User: The target is a Na+-translocating membrane potential-generating system MpsC domain-containing protein from Cyanophyceae, and the design is a 64-residue minibinder.

Target sequence: MHSQIEDFSNLEMILAERIQCLFINQLGHQPKDIYCRLLDKKLTIVVENAITKPEKLLISAGYKEIVEKARNSIEKILQPQLKQIIEEVTTSKISNILFATHLDTNYVSVIALFANKYGSSFKQKG

Starting binder sequence: MTKPERFAKEFLRKNYFVPDEEFEKWAEELKEVLDSYSPEEKEIFLRGLLANGKDAFKHPLKQQ

The predicted pose of the binder on its target:
């Protein structure tokens, strides 16, 4: 069996569910899809349709700059909560995390770097 | 509360549920309001979004 790959798939699904809850609870917005990929000492997250309806209205009205400023503040609030979720699910410490909203293409990207390799024993502990 | 500050609060609550078929109409109305704001009024609006967005991003129907 290819159990190491399946263990990472389980963690990736749990992360996606927790991050979806984060967006709903903190932004009142349900993204379309969340993709998480654990590879080596890195976690990559892509959140599709991450931009809220009020933000889309501001952008369409020609006020994208206001949304950029607001998103900078929102990301600073979300990043520590996202870091906590990632560390809880992976049982691993993050050394660096980058969180960015891409207004033109309507997604959020996150790159997290772990201090140590994650997932060395995930197969049986879940 | 100033007019732009009150509008920022109302904007978040009102537009949380904007229907897709009315989106362009609502965007045009928003543009007209914001175009009428001075730079100072726009800044007050932004601060209102930030102050109210942290609380108003909670789904308004959850509290009913």
């Amino acid at each position: 069996m290819h159990s190491q790959i399946e263990d990472f798939s389980n963690l990736e699904m749990i992360l996606a569910e927790r991050i979806q809850c984060l967006f709903i609870n903190q932004l009142g917005h349900q993204p379309k899809d969340i993709y998480c990929r654990l590879l080596d000492k890195k976690l990559t997250i892509v959140v599709e349709n991450a931009i809220t309806k009020p933000e889309k209205l501001l952008i369409s009205a020609g006020y994208k700059e206001i949304v950029e400023k607001a998103r900078n503040s929102i990301e600073k609030i979300l990043q520590p909560q996202l870091k906590q979720i990632i560390e809880e699910v992976t049982t691993s410490k993050i050394s660096n995390i980058l969180f960015a909203t891409h207004l033109d293409t309507n997604y959020v990207s996150v790159i997290a770097l772990f201090a140590n390799k994650y997932g060395s024993s995930f197969k049986q502990k879940g | 509360m100033t007019k732009p500050e009150r509008f920022a609060k109302e904007f978040l609550r009102k537009n949380y549920f904007v229907p897709d078929e009315e989106f362009e109409k609502w965007a045009e109305e928003l543009k007209e309001v914001l175009d009428s704001y001075s730079p100072e009024e726009k800044e007050i609006f932004l601060r209102g979004l930030l102050a109210n967005g942290k609380d108003a991003f909670k789904h308004p129907l959850k509290q009913q």

What is the binding site like?

Model: It is mostly helical. The target offers nonpolar side chains such as Pro54, Leu57, Leu58, Ile66 and Ile74, alongside Lys53, Lys69, the loop residue Tyr63 and the stretch from Asn25 to Gly28. Every structure and change in binding here is computed, not measured.

User: What happens with L12E, Y16S, F23S and F57Q together?

Model: In helix 1, binder Leu12 touches target Pro54 and Tyr16 touches Gly28. Binder Phe23 in helix 2 covers Lys56, Leu57 and Ser60, while Phe57 in helix 4 meets Gln26, Leu27 and Ile74. This variant is expected to hurt greatly, so the start remains the working design. No reliable pose emerges. Making four packing residues polar probably removes too much hydrophobic surface, though no swap can be singled out.

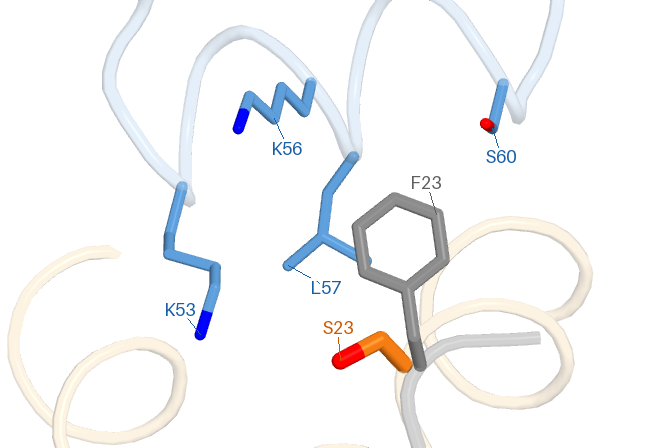
F23S laid onto the earlier pose, with the old side chain gray, the new one orange, and target Lys53, Lys56, Leu57 and Ser60 blue. These views use one predicted model apiece and draw its polar contacts as dashes; a bond that most other predictions lack is treated as absent in the text.

User: Binder Trp26, in helix 2, rests against target Leu57. How does W26S fare?

Model: It is expected to help, and it enters the working design. Serine only grazes Leu57. Binder Phe23 gains contact with target Lys53 and Leu50 with Ile74, while binder Asn15 loses Pro54 and Phe57 loses Leu27. Removing the bulky ring may let the helices settle differently.

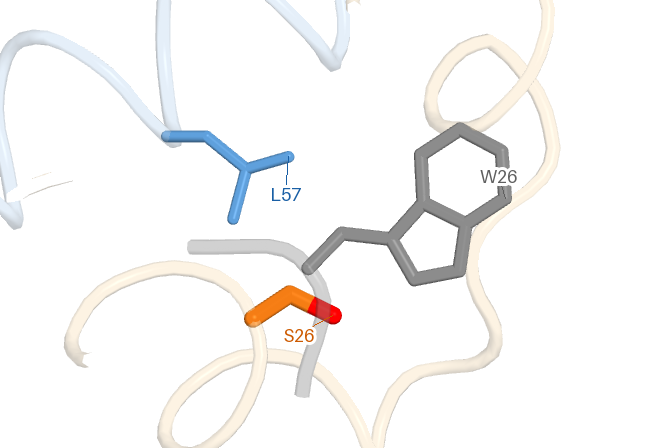
W26S beside target Leu57.

User: What about D55N? Binder Asp55, in helix 4, has no lasting contact with the target.

Model: That swap is expected to hurt badly and is set aside. The binder can no longer be placed with confidence. A negative charge is gone, but the contacts do not explain the result.

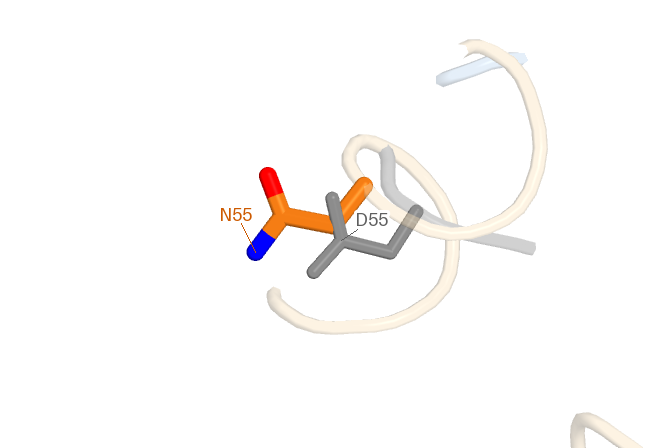
D55N, with no target residue near enough to draw.

User: Binder Pro60, also in helix 4, has no stable target partner either. What does P60A do?

Model: This one is expected to help, so it joins W26S. Alanine makes no consistent contact in this variant, which suggests an indirect effect. Proline lacks the backbone NH that helices use for hydrogen bonding, and alanine may make helix 4 more regular.

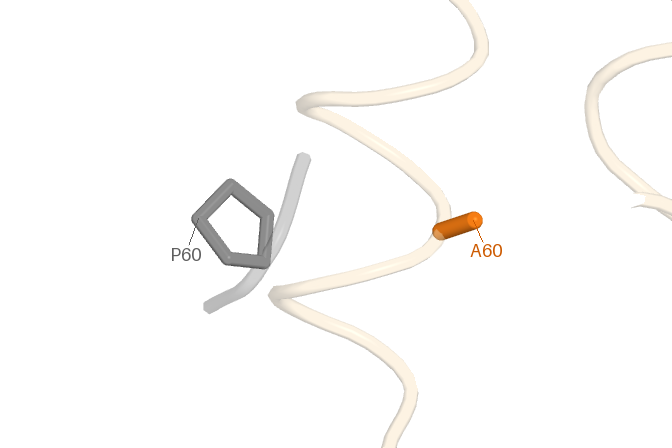
P60A, with the old binder laid onto the new pose and no target residue close enough to draw.

User: And K31V, where binder Lys31 in helix 2 lies against target Ala61?

Model: It is expected to hurt a great deal, and lysine stays. There is no dependable pose. Valine branches close to the backbone and suits helices less well, so it may unsettle this part of helix 2.

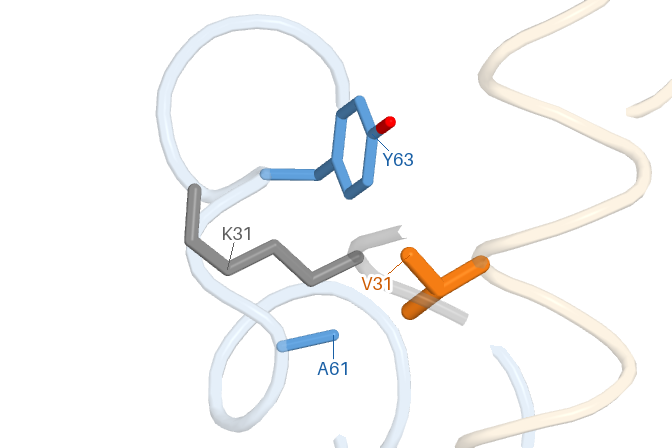
K31V near target Ala61 and Tyr63.

User: How about combining Y16F, K42N, L50K and G53P?

Model: Binder Tyr16 now hydrogen-bonds to the target's Gly28 backbone and touches His29, Thr52 and Pro54. In helix 3, binder Lys42 meets Tyr63, and Leu50 meets Ala70, Ser73 and Ile74. The binder's loop residue Gly53 brushes Leu27 and Gly28. Together the swaps are expected to hurt severely, and none is kept. With no trustworthy pose, the lost hydroxyl, the shorter side chain at 42, a charge on a nonpolar patch and a stiffer loop all remain possible causes.

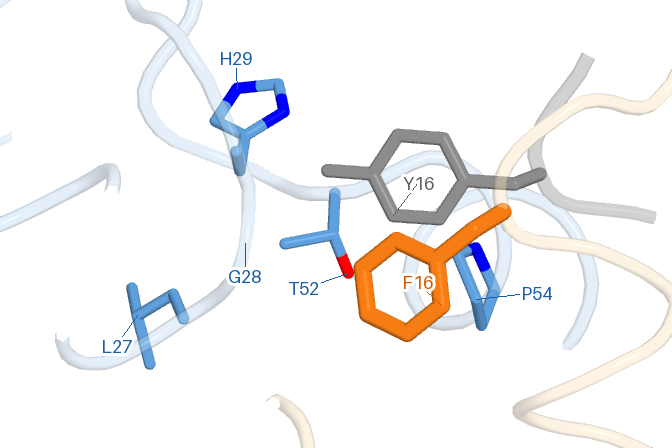
Y16F with target Leu27, Gly28, His29, Thr52 and Pro54.

User: What comes of N15A, V18Q, I44E and D55N?

Model: Binder Asn15 in helix 1 touches target Leu57, and Val18, in the following loop, lies against target Lys53 and hydrogen-bonds to it through its own backbone. Binder Ile44 in helix 3 and Asp55 have no regular partners. The set is expected to help, and all four swaps enter the working design.

Ala15 now touches target Pro54, Gln18 keeps the backbone bond and reaches Leu57, and Glu44 still lacks a partner. Asn55 hydrogen-bonds to the backbones of target Asn25 and Gln26 and rests against Gln26. Elsewhere, binder Glu43 gains a salt bridge to Lys69, Lys54 meets Leu27, and Tyr16 moves its hydrogen bond from Gly28 to Leu27, although binder Ser26 loses Leu57 and Leu50 loses Ile74. The added polar bonds may explain the gain, but no single swap can take credit. D55N alone is predicted to be very harmful, so its effect seems to depend on the surrounding sequence.

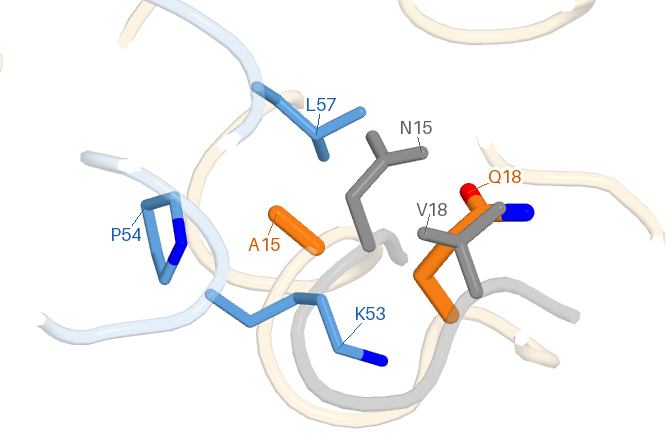
V18Q and N15A with target Lys53, Pro54 and Leu57.

User: What of D20Q, L34Y, E43D and H59F?

Model: Binder Asp20, in a loop, and Glu43, in helix 3, form salt bridges with target Lys53 and Lys69. Binder Leu34 in helix 2 holds Tyr63 by packing and a backbone hydrogen bond, and His59 in helix 4 touches Ile77. The variant is expected to hurt greatly and is dropped. Its pose is uncertain. Neutralizing one acid and shortening the other could weaken both bridges, and the larger rings might not fit.

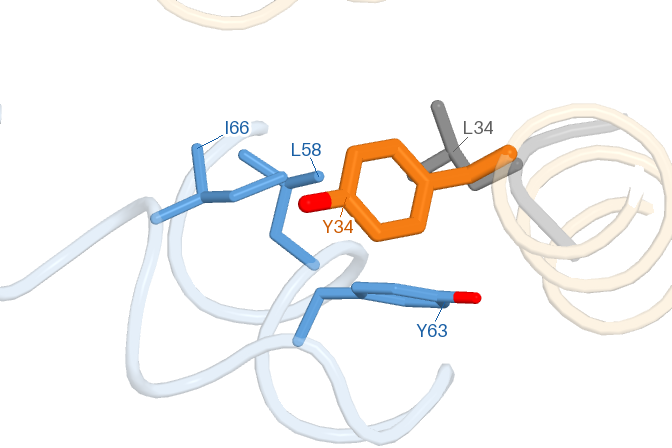
L34Y laid onto the earlier pose, with target Leu58, Tyr63 and Ile66.

User: Binder Leu30 in helix 2 nestles among target Leu57, Leu58 and Ala61. What does L30F do?

Model: It is expected to hurt badly, so leucine stays. Phe30 holds no persistent contact. Binder Phe23 also loses Lys56 and Ser60, and Tyr16 loses Thr52, though Ala15 gains a backbone bond to Lys53. The rigid ring probably fits this patch poorly despite being hydrophobic.

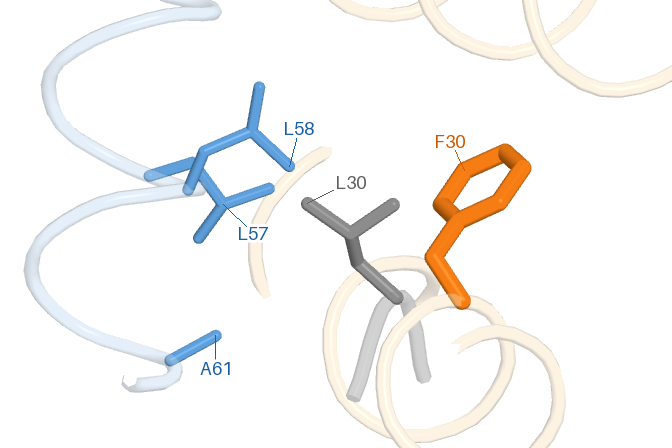
L30F with target Leu57, Leu58 and Ala61.

User: Binder Ala56 in helix 4 sits against target Gln26 and hydrogen-bonds to it through the backbone. How does A56E fare?

Model: The swap is expected to hurt and is not kept. Glu56 has no stable contact, binder Asn55 loses its hydrogen bonds to Asn25 and Gln26, and Phe23 loses Lys53. A longer, charged side chain may keep the two backbones apart.

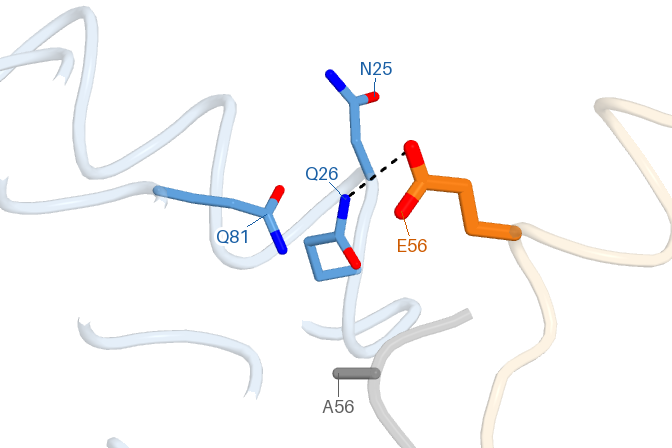
A56E with target Asn25, Gln26 and Gln81, the old binder laid onto the new pose.

User: Suppose the swaps are Y16M, L30Y, E43Y and F57Y.

Model: Binder Tyr16 bonds to the target's Leu27 backbone and touches Gly28, Thr52 and Pro54. Leu30 sits on target Leu57, Leu58 and Ala61, Glu43 pairs with Lys69, and Phe57 meets Leu27 and Ile74. This combination is expected to hurt heavily, leaving the working design unchanged. No convincing pose appears. A ring at position 30 may repeat the trouble with L30F, and the side chains behind a hydrogen bond and a salt bridge are gone too.

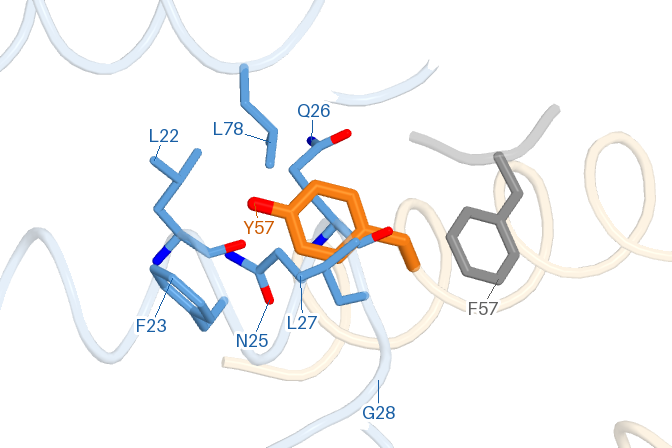
F57Y laid onto the earlier pose, with target residues including Gln26, Leu27 and Leu78.

User: And A27K, K31I, L49V and A56W?

Model: In helix 2, binder Ala27 touches target Ser60 and Lys31 touches Ala61. Binder Leu49 in helix 3 skims Leu58 and Ile66, and Ala56 bonds to Gln26. These swaps are expected to hurt greatly and are discarded. Lys27 meets target Leu57, Ile31 meets Leu57 and Ala61, Val49 grazes Ala70, and Trp56 rests on Leu27. Binder Lys54 loses Leu27 and Gly28, and Asn55 loses its bond to Asn25. As with A56E, bulk at 56 may disturb its neighbors, though the other swaps could contribute.

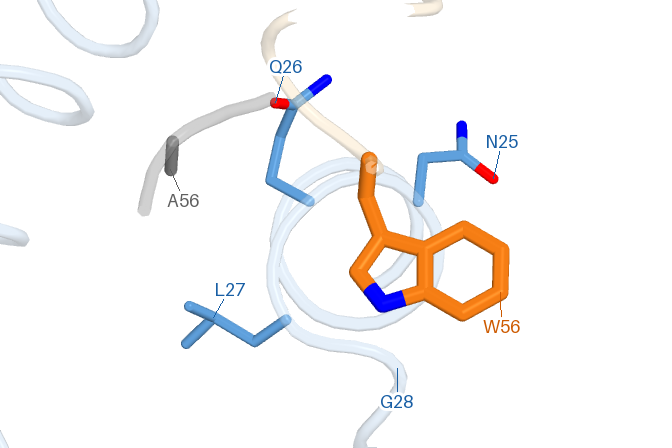
A56W with target Asn25 through Gly28, the old binder laid onto the new pose.

User: Binder Lys42 in helix 3 leans on target Tyr63. What happens with K42Y?

Model: It is expected to hurt severely, so lysine remains. Tyr42 instead touches target Lys69 and hydrogen-bonds to the Ala70 backbone, and the binder shifts. Some contacts appear, such as binder Phe23 on Leu58, but Phe11 loses Leu57, Leu12 loses Pro54 and Tyr16 loses its bond to Leu27. The ring seems to favor a placement that costs helix 1 part of its grip.

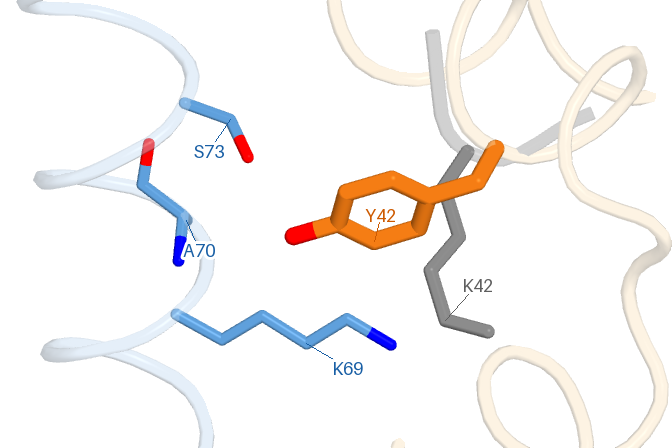
K42Y with target Lys69, Ala70 and Ser73, the old binder laid onto the new pose.

User: Binder Phe23 spans target Lys53, Lys56, Leu57 and Ser60. What about F23L?

Model: Predicted binding is about the same, and the working design keeps phenylalanine. Leucine retains Lys53 and Leu57, suggesting that a smaller nonpolar side chain supplies the packing that matters here.

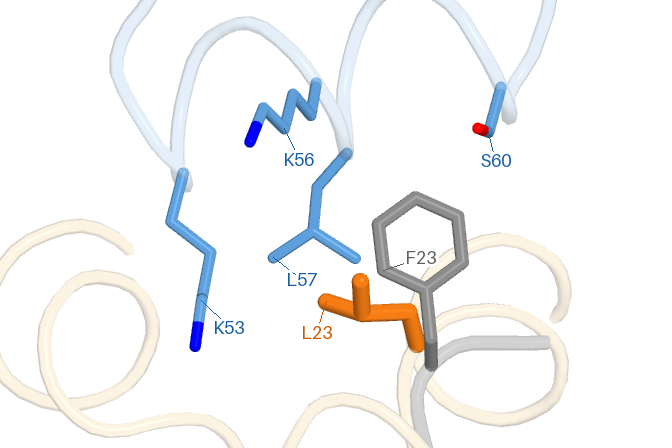
F23L with target Lys53, Lys56, Leu57 and Ser60.

User: Binder Lys54, in the loop before helix 4, lies against target Leu27 and Gly28. How does K54Q do?

Model: That swap is expected to hurt and is left out. Gln54 only brushes target Gln26 and Ile77, and binder Asn55 loses its hold on Asn25 and Gln26. Lysine's long carbon chain may position the loop for those bonds.

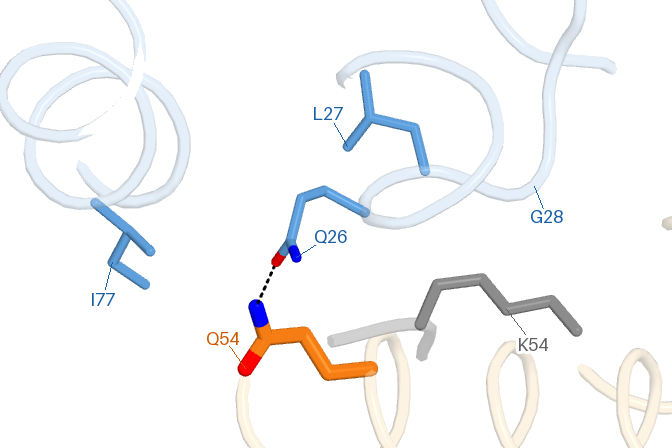
K54Q with target Gln26, Leu27, Gly28 and Ile77.

User: What do Y16R, S26Y, A27D and A56R do together?

Model: Binder Tyr16 bonds to target Leu27 and touches Gly28, Thr52 and Pro54. Binder Ser26 skims Leu57, Ala27 meets Ser60, and Ala56 bonds to Gln26. The variant is expected to hurt a great deal and is not adopted. It has no reliable pose. Restoring a ring at 26 and enlarging 56 both run against earlier results, but their effects cannot be separated from the new charges at 16 and 27.

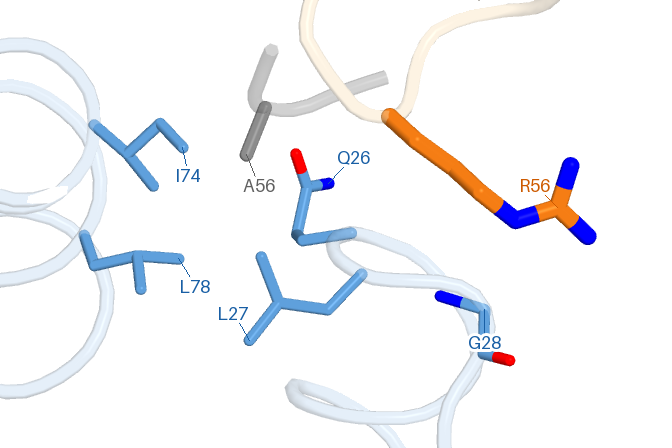
A56R laid onto the earlier pose, with target Gln26, Leu27, Gly28, Ile74 and Leu78.

User: Which design ranks best overall?

Model: It is the working design carrying N15A, V18Q, W26S, I44E, D55N and P60A. It is predicted to bind far better than the start, with a confidently modelled interface.

Its sequence: MTKPERFAKEFLRKAYFQPDEEFEKSAEELKEVLDSYSPEEKEEFLRGLLANGKNAFKHALKQQ

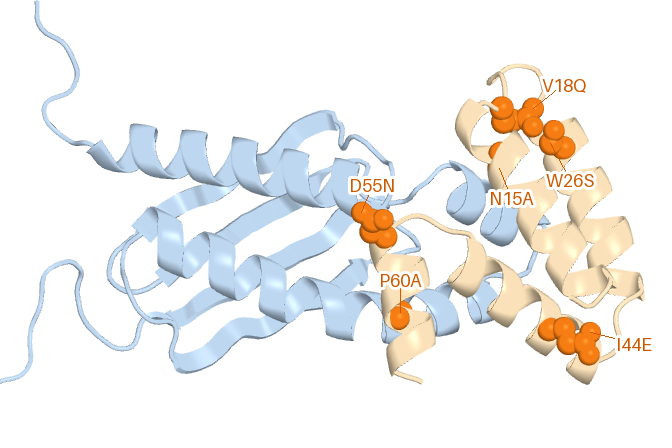
The whole final complex, with the target pale blue, the binder pale orange and side chains that differ from the start as orange spheres.

User: What does this target want from a binder?

Model: The predictions favor a closely fitted nonpolar center. Binder Phe11, Leu12, Phe23 and Leu30 cover the patch around target Pro54, Leu57 and Leu58, with leucine also tolerated at 23. Binder Phe45, Leu46 and Leu50 cover Ile66 and Ala70, while Phe57 spans Leu27 and Ile74.

Around that center, they favor acids at binder positions 20 and 43 facing target Lys53 and Lys69, and binder Leu34, Asp35 and Lys42 around Tyr63. The target's Asn25 to Gly28 stretch takes hydrogen bonds from binder Tyr16, Asn55 and Ala56, apparently supported by Lys54, although Asn55 is favored only in combination with other swaps. Small side chains suit binder positions 26, 56 and 60.

The predictions argue against rings at 30 or 42, valine at 31, glutamine at 54, bulk or charge at 56, proline at 60, and making several packing residues polar at once.